Side-chain substitutions in a nanobody designed against a beta-hydroxyacyl-ACP dehydratase

The binder covers a surface of the Companilactobacillus beta-hydroxyacyl-ACP dehydratase made of a helix bearing both nonpolar and polar side chains, neighbouring strands, and loops rich in aromatic residues. It is a 117-residue nanobody, numbered sequentially along the chain and not by an antibody scheme. All structures and outcomes here come from computational predictions assessed at the interface, not from measurement.

Target sequence: MTTKPENLIPQRYPFEFIDKFVRVEAGVEASAIKLISINEWFFSQDNPNNLIVPRPFVIEMMAQTGVGAILSLHEGENLNVFFGGIRNAMFFKDIVPGDVLNITVKMKKIKGKVGLGSGIVLRNEVVICKADLIFIIEG

Starting binder sequence: EVQLVESGGGLVQPGGSLRLSCAASGGTFGVGAMGWFRQAPGKEREFVAAISLMVGLTAYADSVKGRFTISADNSKNTAYLQMNSLKPEDTAVYYCAKKLLLKRFDWGQGTLVTVSS

Structure prediction before any mutation:
Amino acid sequence: MTTKPENLIPQRYPFEFIDKFVRVEAGVEASAIKLISINEWFFSQDNPNNLIVPRPFVIEMMAQTGVGAILSLHEGENLNVFFGGIRNAMFFKDIVPGDVLNITVKMKKIKGKVGLGSGIVLRNEVVICKADLIFIIEG
Amino acid sequence: EVQLVESGGGLVQPGGSLRLSCAASGGTFGVGAMGWFRQAPGKEREFVAAISLMVGLTAYADSVKGRFTISADNSKNTAYLQMNSLKPEDTAVYYCAKKLLLKRFDWGQGTLVTVSS
């Protein structure tokens, strides 16, 4: 059970791209949830009246979810995981305050220092974003 | 356990510039977020700037937008805060912080910035 966010807002708010992991299968798949509140730090950047989640934040949410699967495979190791890029990103619908996002990243391949993942973001069973994610794993 | 070491603080005249560095060692790098908080005497610690280490997204407190720039060099496990057009109100101890996914913050020891004639 999480405490109310406003008690931790200054330290928690700028760094929370996902709210919790729902499932993590080491090296195979991770799923996470993100609740989009009107008070998200990325809404107050340049246009406070435009309450649409910018696309790069969605990529970060998927990337961090995929890191969960990678790090769980290498528990206890000191690893550096870098974002290698995205391919085939598709954004089907805007994301707004009140949305609950279900983010899943399935690892297609982990070979040597490269991890390839397939990310999908759902809202109420509707696909709103897909991307292929490239991770560079050093350590 | 991540260890964070700040550097680059000092005394500077109003209108001047400083660049803070925060070097991270131990634990996992290149993922999560790094940022800066500051605390003036008698005040609560407040957010200054943050950067996501994977995608490079940045966030700034309203009081520093346009004057401060956060960046990161993942090859050196280091975040930087370029502070331009400094004002006496920017005087504070600046703390580096790092957060990995859902884990709590790791904090540096702080570096003092004084903006005074």

In the starting model, binder Val31, Met54 and Leu57 lie along the target helix, and binder Ala33 and Ala50 meet target Phe15. In CDR3, binder Lys99 pairs with target Glu16, while binder Leu101 and Leu102 rest on target Phe21. Each candidate is made by substituting binder residues in the best design so far.

Candidate 1. G30R with F105P reads as a predicted loss for binding against the starting design. Binder Gly30 only grazes target Val81 and Phe82, as binder Phe105 does target Gln11. The variant cannot be placed reliably, and these light contacts do not explain the loss.

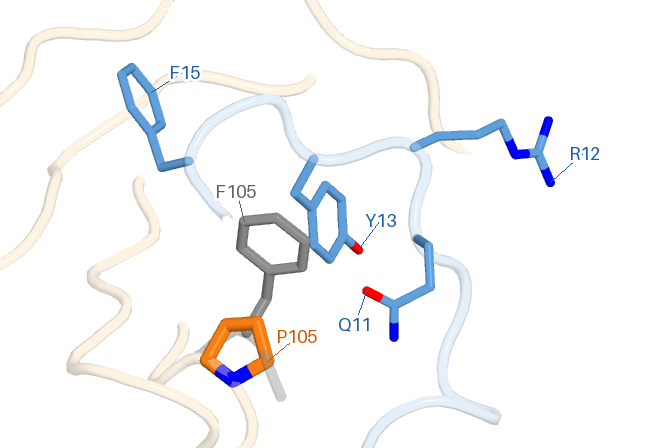
F105P is shown near target Gln11, Tyr13 and Phe15, with the old side chain gray, the new one orange and target residues blue. These views use one predicted model apiece and draw its polar contacts as dashes; the text follows the consensus of the predictions, so the two can differ.

Candidate 2. The binder with T28V, F29L, A50V and L57Y is predicted to fall far short of the starting design. Binder Ala50 and Leu57 originally sit against target Phe15 and Phe57, respectively. Larger side chains may crowd these rings, but without a dependable model no single substitution can be blamed.

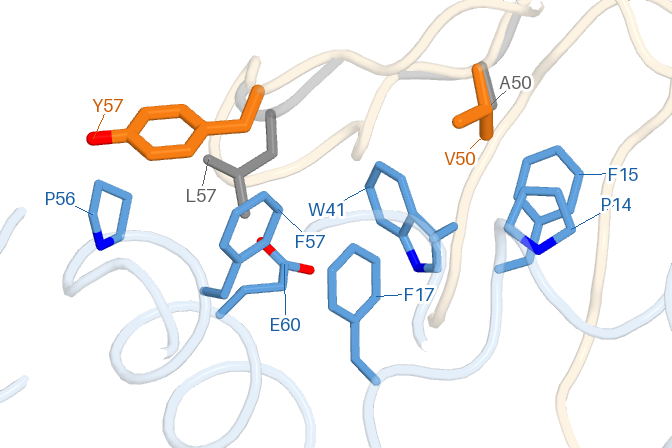
L57Y and A50V are overlaid on the earlier pose near target Phe15, Trp41 and Phe57.

Candidate 3. In the F29I, V31A, S52I and L57K variant, predicted binding is much weaker than in the starting design. Alanine shortens the binder side chain that meets target Val67, and lysine brings a charge to the position facing target Phe57. Either could erode nonpolar packing, although the new arrangement is uncertain.

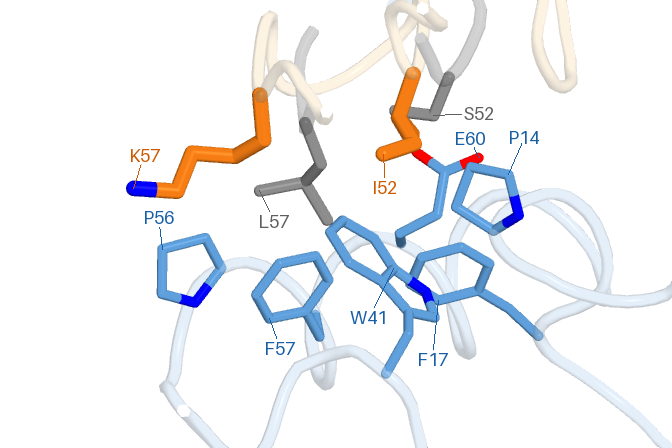
S52I and L57K are shown with target Phe17, Phe57 and Glu60.

Candidate 4. Relative to the starting design, F105S seems to leave predicted complex formation about unchanged, and it is not retained. A marginal contact with target Gln11 disappears, while binder Val31 gains one with target Val81. The ring appears dispensable here, so its removal alone is unlikely to explain candidate 1.

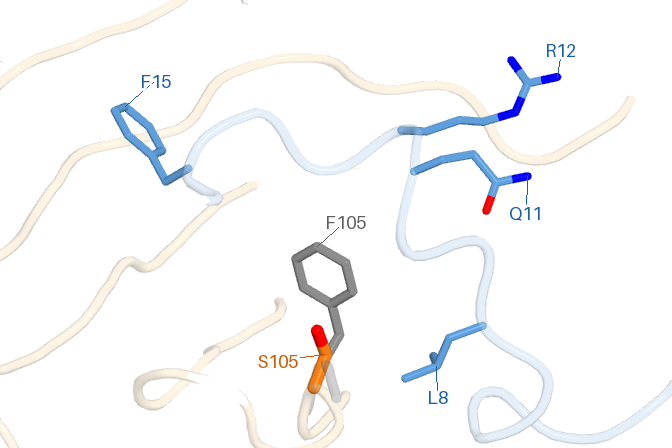
F105S is shown with target Leu8, Gln11 and Phe15.

Candidate 5. Taken together, T28V, G30A, L57I and K99Y amount to a computed loss for binding against the starting design. Tyrosine cannot reproduce the salt bridge from binder Lys99 to target Glu16. That is a plausible cost, but it is not isolated, and the variant has no reliable pose.

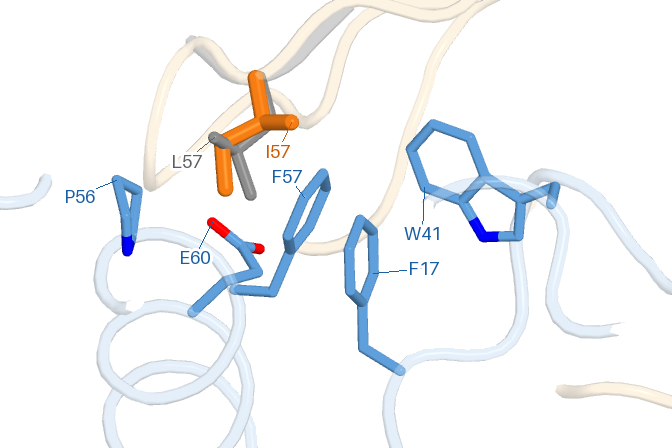
L57I is overlaid on the earlier pose near target Phe17, Pro56 and Phe57.

Candidate 6. The binder with L57P and L102G is expected to underperform the starting design by a wide margin. Binder Leu57 originally contacts target Phe57, and binder Leu102 lies along target Ile18 to Phe21. Replacing both removes nonpolar surface and alters backbone freedom in two loops, which may be why no convincing complex emerges.

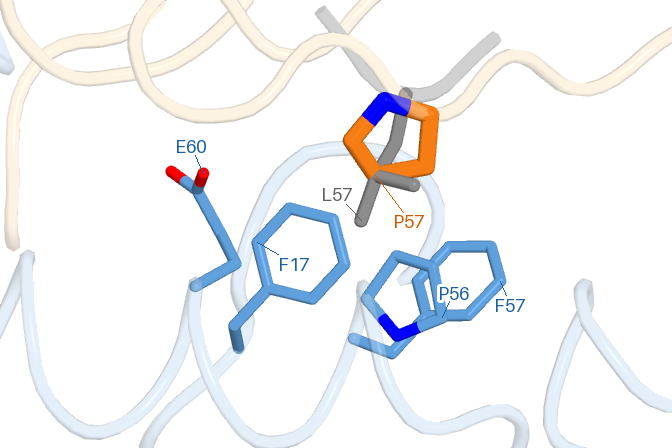
L57P is shown with target Phe17, Pro56, Phe57 and Glu60.

Candidate 7. In the M54L variant, modelled binding is stronger than in the starting design. Leucine keeps the methionine's contacts with target Ala63 and Phe83 and exchanges target Glu60 for Gln64 and Val67. Binder Thr28 also gains packing against target Leu79. The shorter, branched side chain probably fits this stretch of helix more closely, and the variant becomes the best design so far.

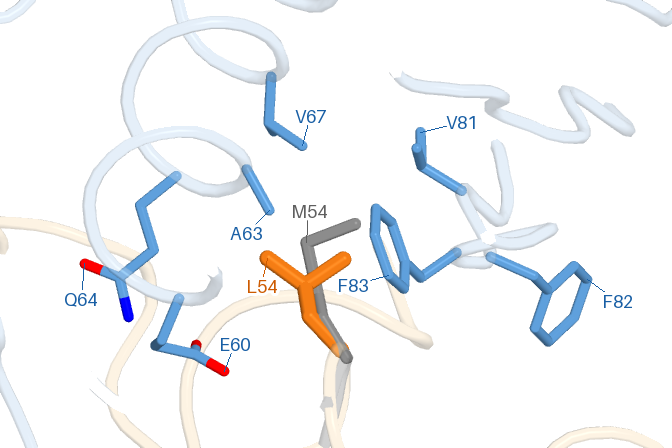
M54L is shown with target Ala63, Gln64, Val67 and Phe83.

Candidate 8. Relative to candidate 7, V31S, L54F, L102N and F105Y are predicted to strongly disfavor complex formation. Binder Val31 had met target Val67 and Val81, and binder Leu102 the target strand around Phe21. Polar replacements may suit these patches poorly, and phenylalanine may crowd the helix, but no trustworthy pose is available to check this.

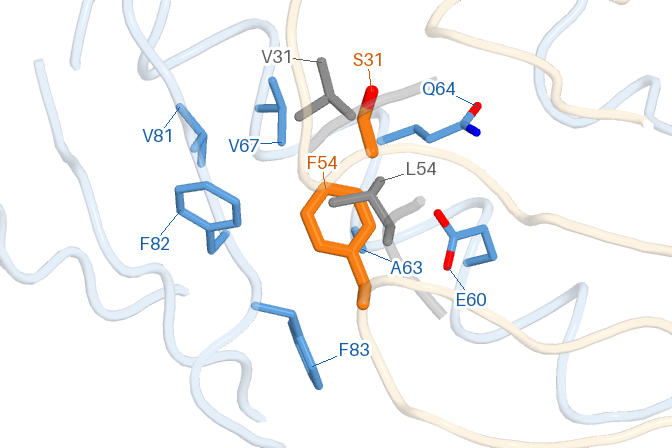
L54F and V31S are shown with target Gln64, Val67, Val81 and Phe83.

Candidate 9. The set A33S, A50S, T58I and F105Y reads as a predicted loss against candidate 7. Binder Ser50 still packs against target Phe15, but binder Ser33 only brushes it, and binder Tyr105 leaves it while keeping target Ile9. Binder Leu54 also trades target Gln64 and Val67 for Glu60. Adding hydroxyl groups around a nonpolar ring may loosen the fit more widely.

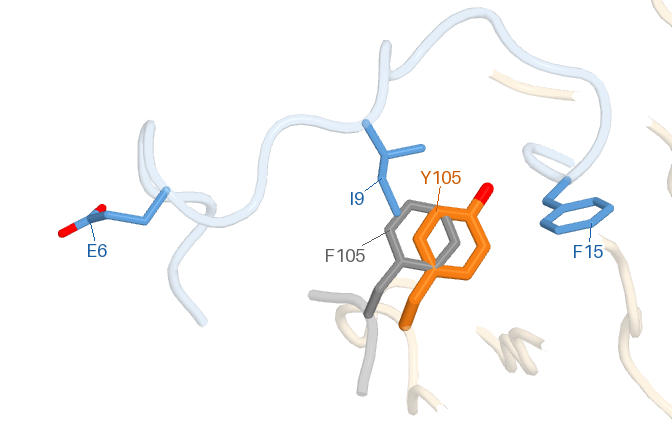
F105Y is shown with target Glu6, Ile9 and Phe15.

Candidate 10. The binder with F29E, V31P, L54V and F105H is computed to bind far less well than candidate 7, and its placement is unresolved. The backbone of binder Phe29 had hydrogen-bonded to target Asn80 and Val81, an arrangement that a nearby proline could distort. Binder Val54 may also be too short to replace the leucine on the helix.

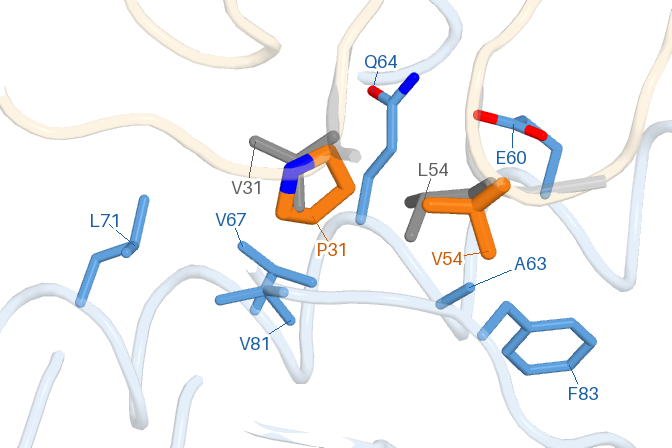
L54V and V31P are overlaid on the earlier pose near target Ala63, Val67 and Val81.

Candidate 11. In the G30D, L54I, A59P and L101I variant, predicted binding is much weaker than in candidate 7. Binder Leu54 and Leu101 both contact target Gln64 beforehand, and binder Ala59 meets target Pro14 and Trp41. Isoleucine branches closer to the backbone than leucine and may fit differently, but the modelled complex is too uncertain to assign a cause.

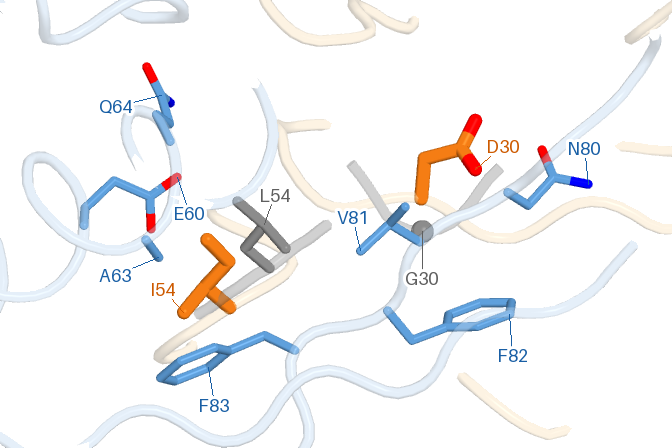
L54I and G30D are shown with target Gln64, Val81 and Phe83.

Candidate 12. Relative to candidate 7, L57P alone seems to disfavor complex formation in the prediction. Proline keeps the contact with target Phe57 but loses the leucine's contacts with target Phe17 and Pro56. Backbone hydrogen bonds from binder Gly27 and Phe29 to target Asn78 and Val81 also disappear, suggesting that a constraint in CDR2 shifts the seating of CDR1.

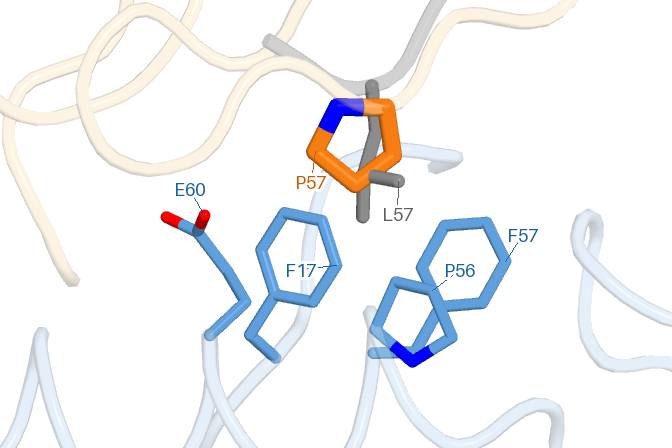
L57P is shown beside target Phe17, Pro56, Phe57 and Glu60.

Candidate 13. S52G with L57P amounts to a predicted gain for binding over candidate 7. Binder Ser52 gives up its hydrogen bond to target Glu60, which now bonds to the backbone of binder Leu54. Binder Pro57 rests on target Pro56, Phe57 and Glu60, and the backbone of binder Gly32 bonds to target Gln64, although some contacts with target Val67, Leu71 and Asn78 are lost. Only S52G separates this from candidate 12, so glycine may give the proline-containing loop room to settle on the helix. Both substitutions are carried forward.

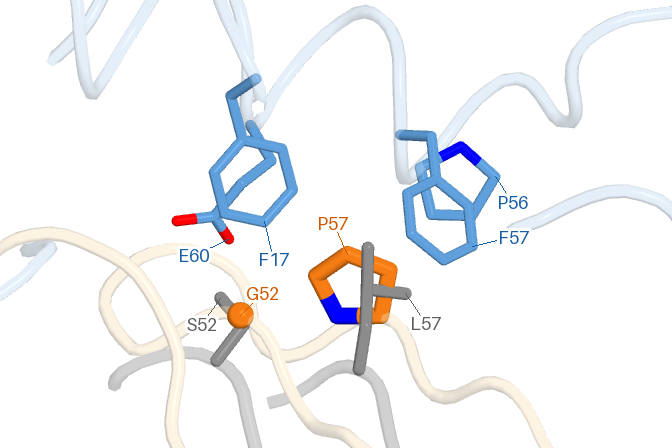
L57P and S52G are shown with target Pro56, Phe57 and Glu60.

Candidate 14. The binder with G30S, K99R, L100F and L102G is predicted to outbind candidate 13. Binder Ser30 hydrogen-bonds to the backbone of target Val81 and, through its own backbone, to target Gln64. Binder Arg99 preserves the salt bridge to target Glu16, and binder Phe100 reaches target Phe21, where the leucine had no persistent contact. Binder Gly102 loses packing on target Asp19 to Phe21 but keeps its backbone bond to target Glu16. The new ring may compensate for that loss, though no contribution is isolated. All four substitutions enter the best design so far.

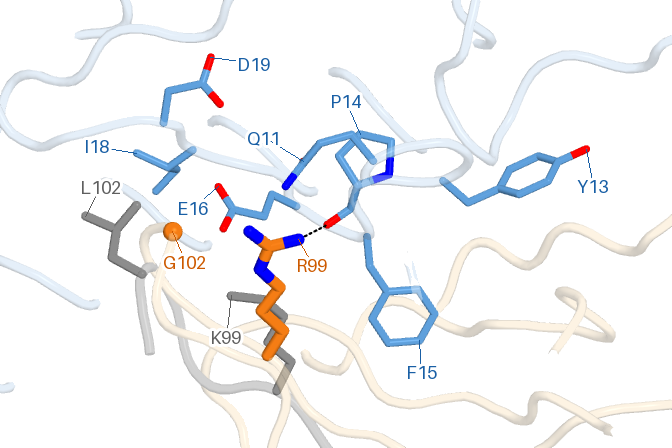
K99R and L102G are shown with target Phe15, Glu16 and Asp19.

Candidate 15. In the T28A, A50S, L54Y and G102H variant, computed binding is far weaker than in candidate 14. Binder Tyr54 gains packing on target Phe82 and Phe83, but binder Ala28 loses target Leu71 and binder Ser50 loses target Trp41. The backbone bonds from binder positions 102 and 30 to target Glu16 and Gln64 also vanish. Broader contact at one position apparently does not offset these losses.

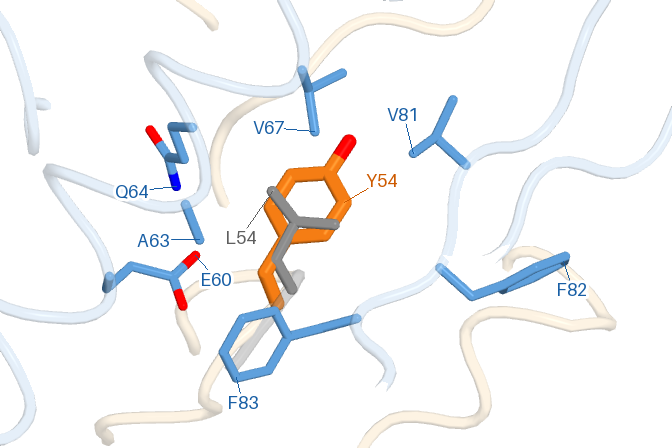
L54Y is shown with target Glu60, Gln64, Phe82 and Phe83.

Candidate 16. Relative to candidate 14, G27N, T28F, G35K and G52D are expected to disfavor complex formation sharply. Binder Gly35 lies near target Phe15, and binder Gly52 near target Glu60. Lysine could bury a charge at the first site and aspartate could be repelled at the second, although neither inference has a reliable structure behind it.

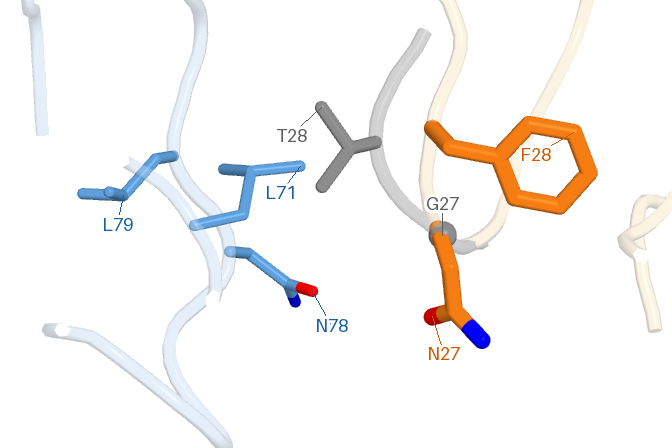
T28F and G27N are overlaid on the earlier pose near target Leu71, Asn78 and Leu79.

Candidate 17. Together, S30E, G32D, G52R and R104Y read as a large predicted loss against candidate 14. Binder Ser30 and Gly32 had both offered backbone hydrogen bonds to target Gln64. Larger, charged side chains there and at binder position 52 may prevent a close approach to the helix, but the new contacts cannot be established.

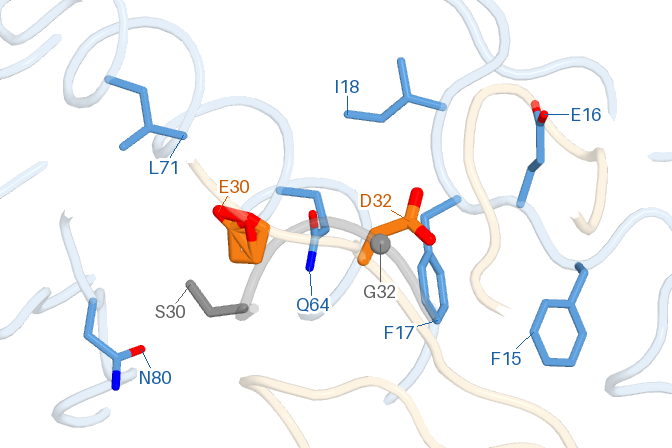
S30E and G32D are overlaid on the earlier pose near target Glu16, Gln64 and Asn80.

Candidate 18. The binder with G52S is predicted to fall far below candidate 14. The restored serine hydrogen-bonds to target Glu60 and contacts target Phe15 and Phe17. CDR1 rearranges its contacts, gaining some, but binder Ser30 and Gly32 both lose their backbone bonds to target Gln64, and binder Thr28 leaves target Leu71. With binder Pro57 present, even a small, locally well-paired side chain appears to unseat the neighbouring loop.

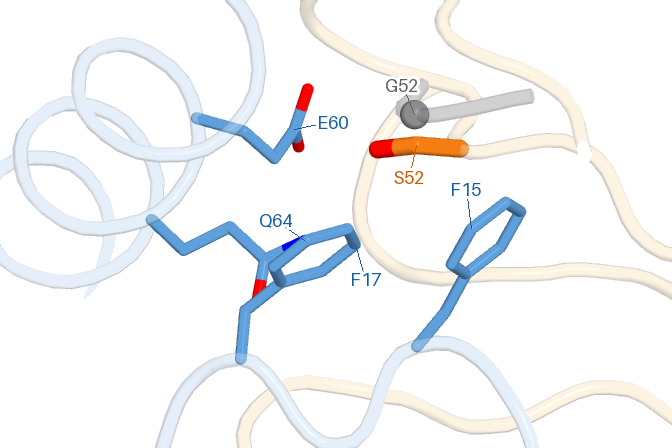
G52S is shown with target Phe15, Phe17, Glu60 and Gln64.

The best design overall is candidate 14, which carries G30S, S52G, M54L, L57P, K99R, L100F and L102G. Its interface is modelled with confidence, and it is predicted to bind far better than the starting design.

Final binder sequence: EVQLVESGGGLVQPGGSLRLSCAASGGTFSVGAMGWFRQAPGKEREFVAAIGLLVGPTAYADSVKGRFTISADNSKNTAYLQMNSLKPEDTAVYYCAKRFLGKRFDWGQGTLVTVSS

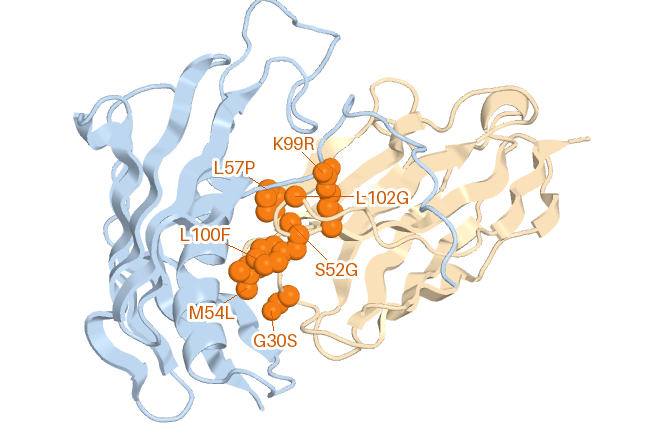
The final complex is shown with the target pale blue, the binder pale orange and the side chains that differ from the start as orange spheres.

The predictions favor a binder that brings its backbone close to the target helix, with binder residues 53 to 56 hydrogen-bonding to target Glu60, and binder Ser30 and Gly32 to target Gln64. Leucine is favored at binder position 54, against target Ala63 and Val67. Proline at binder position 57 is favored only alongside glycine at 52. Around target Phe15 and Trp41, the preferred surface is nonpolar, combining small binder Ala33 and Ala50 with aromatic binder Phe37 and Phe47. In CDR3, the favored design has a positive charge at position 99 for target Glu16 and hydrophobic side chains at 100 and 101 for target Phe21.

The clearest thing to avoid is a side chain at binder position 52 once proline occupies 57. On the weaker evidence of combined substitutions, the predictions also disfavor charges at binder positions 30 and 32, hydroxyl groups around target Phe15, and aromatic or beta-branched replacements for binder Leu54.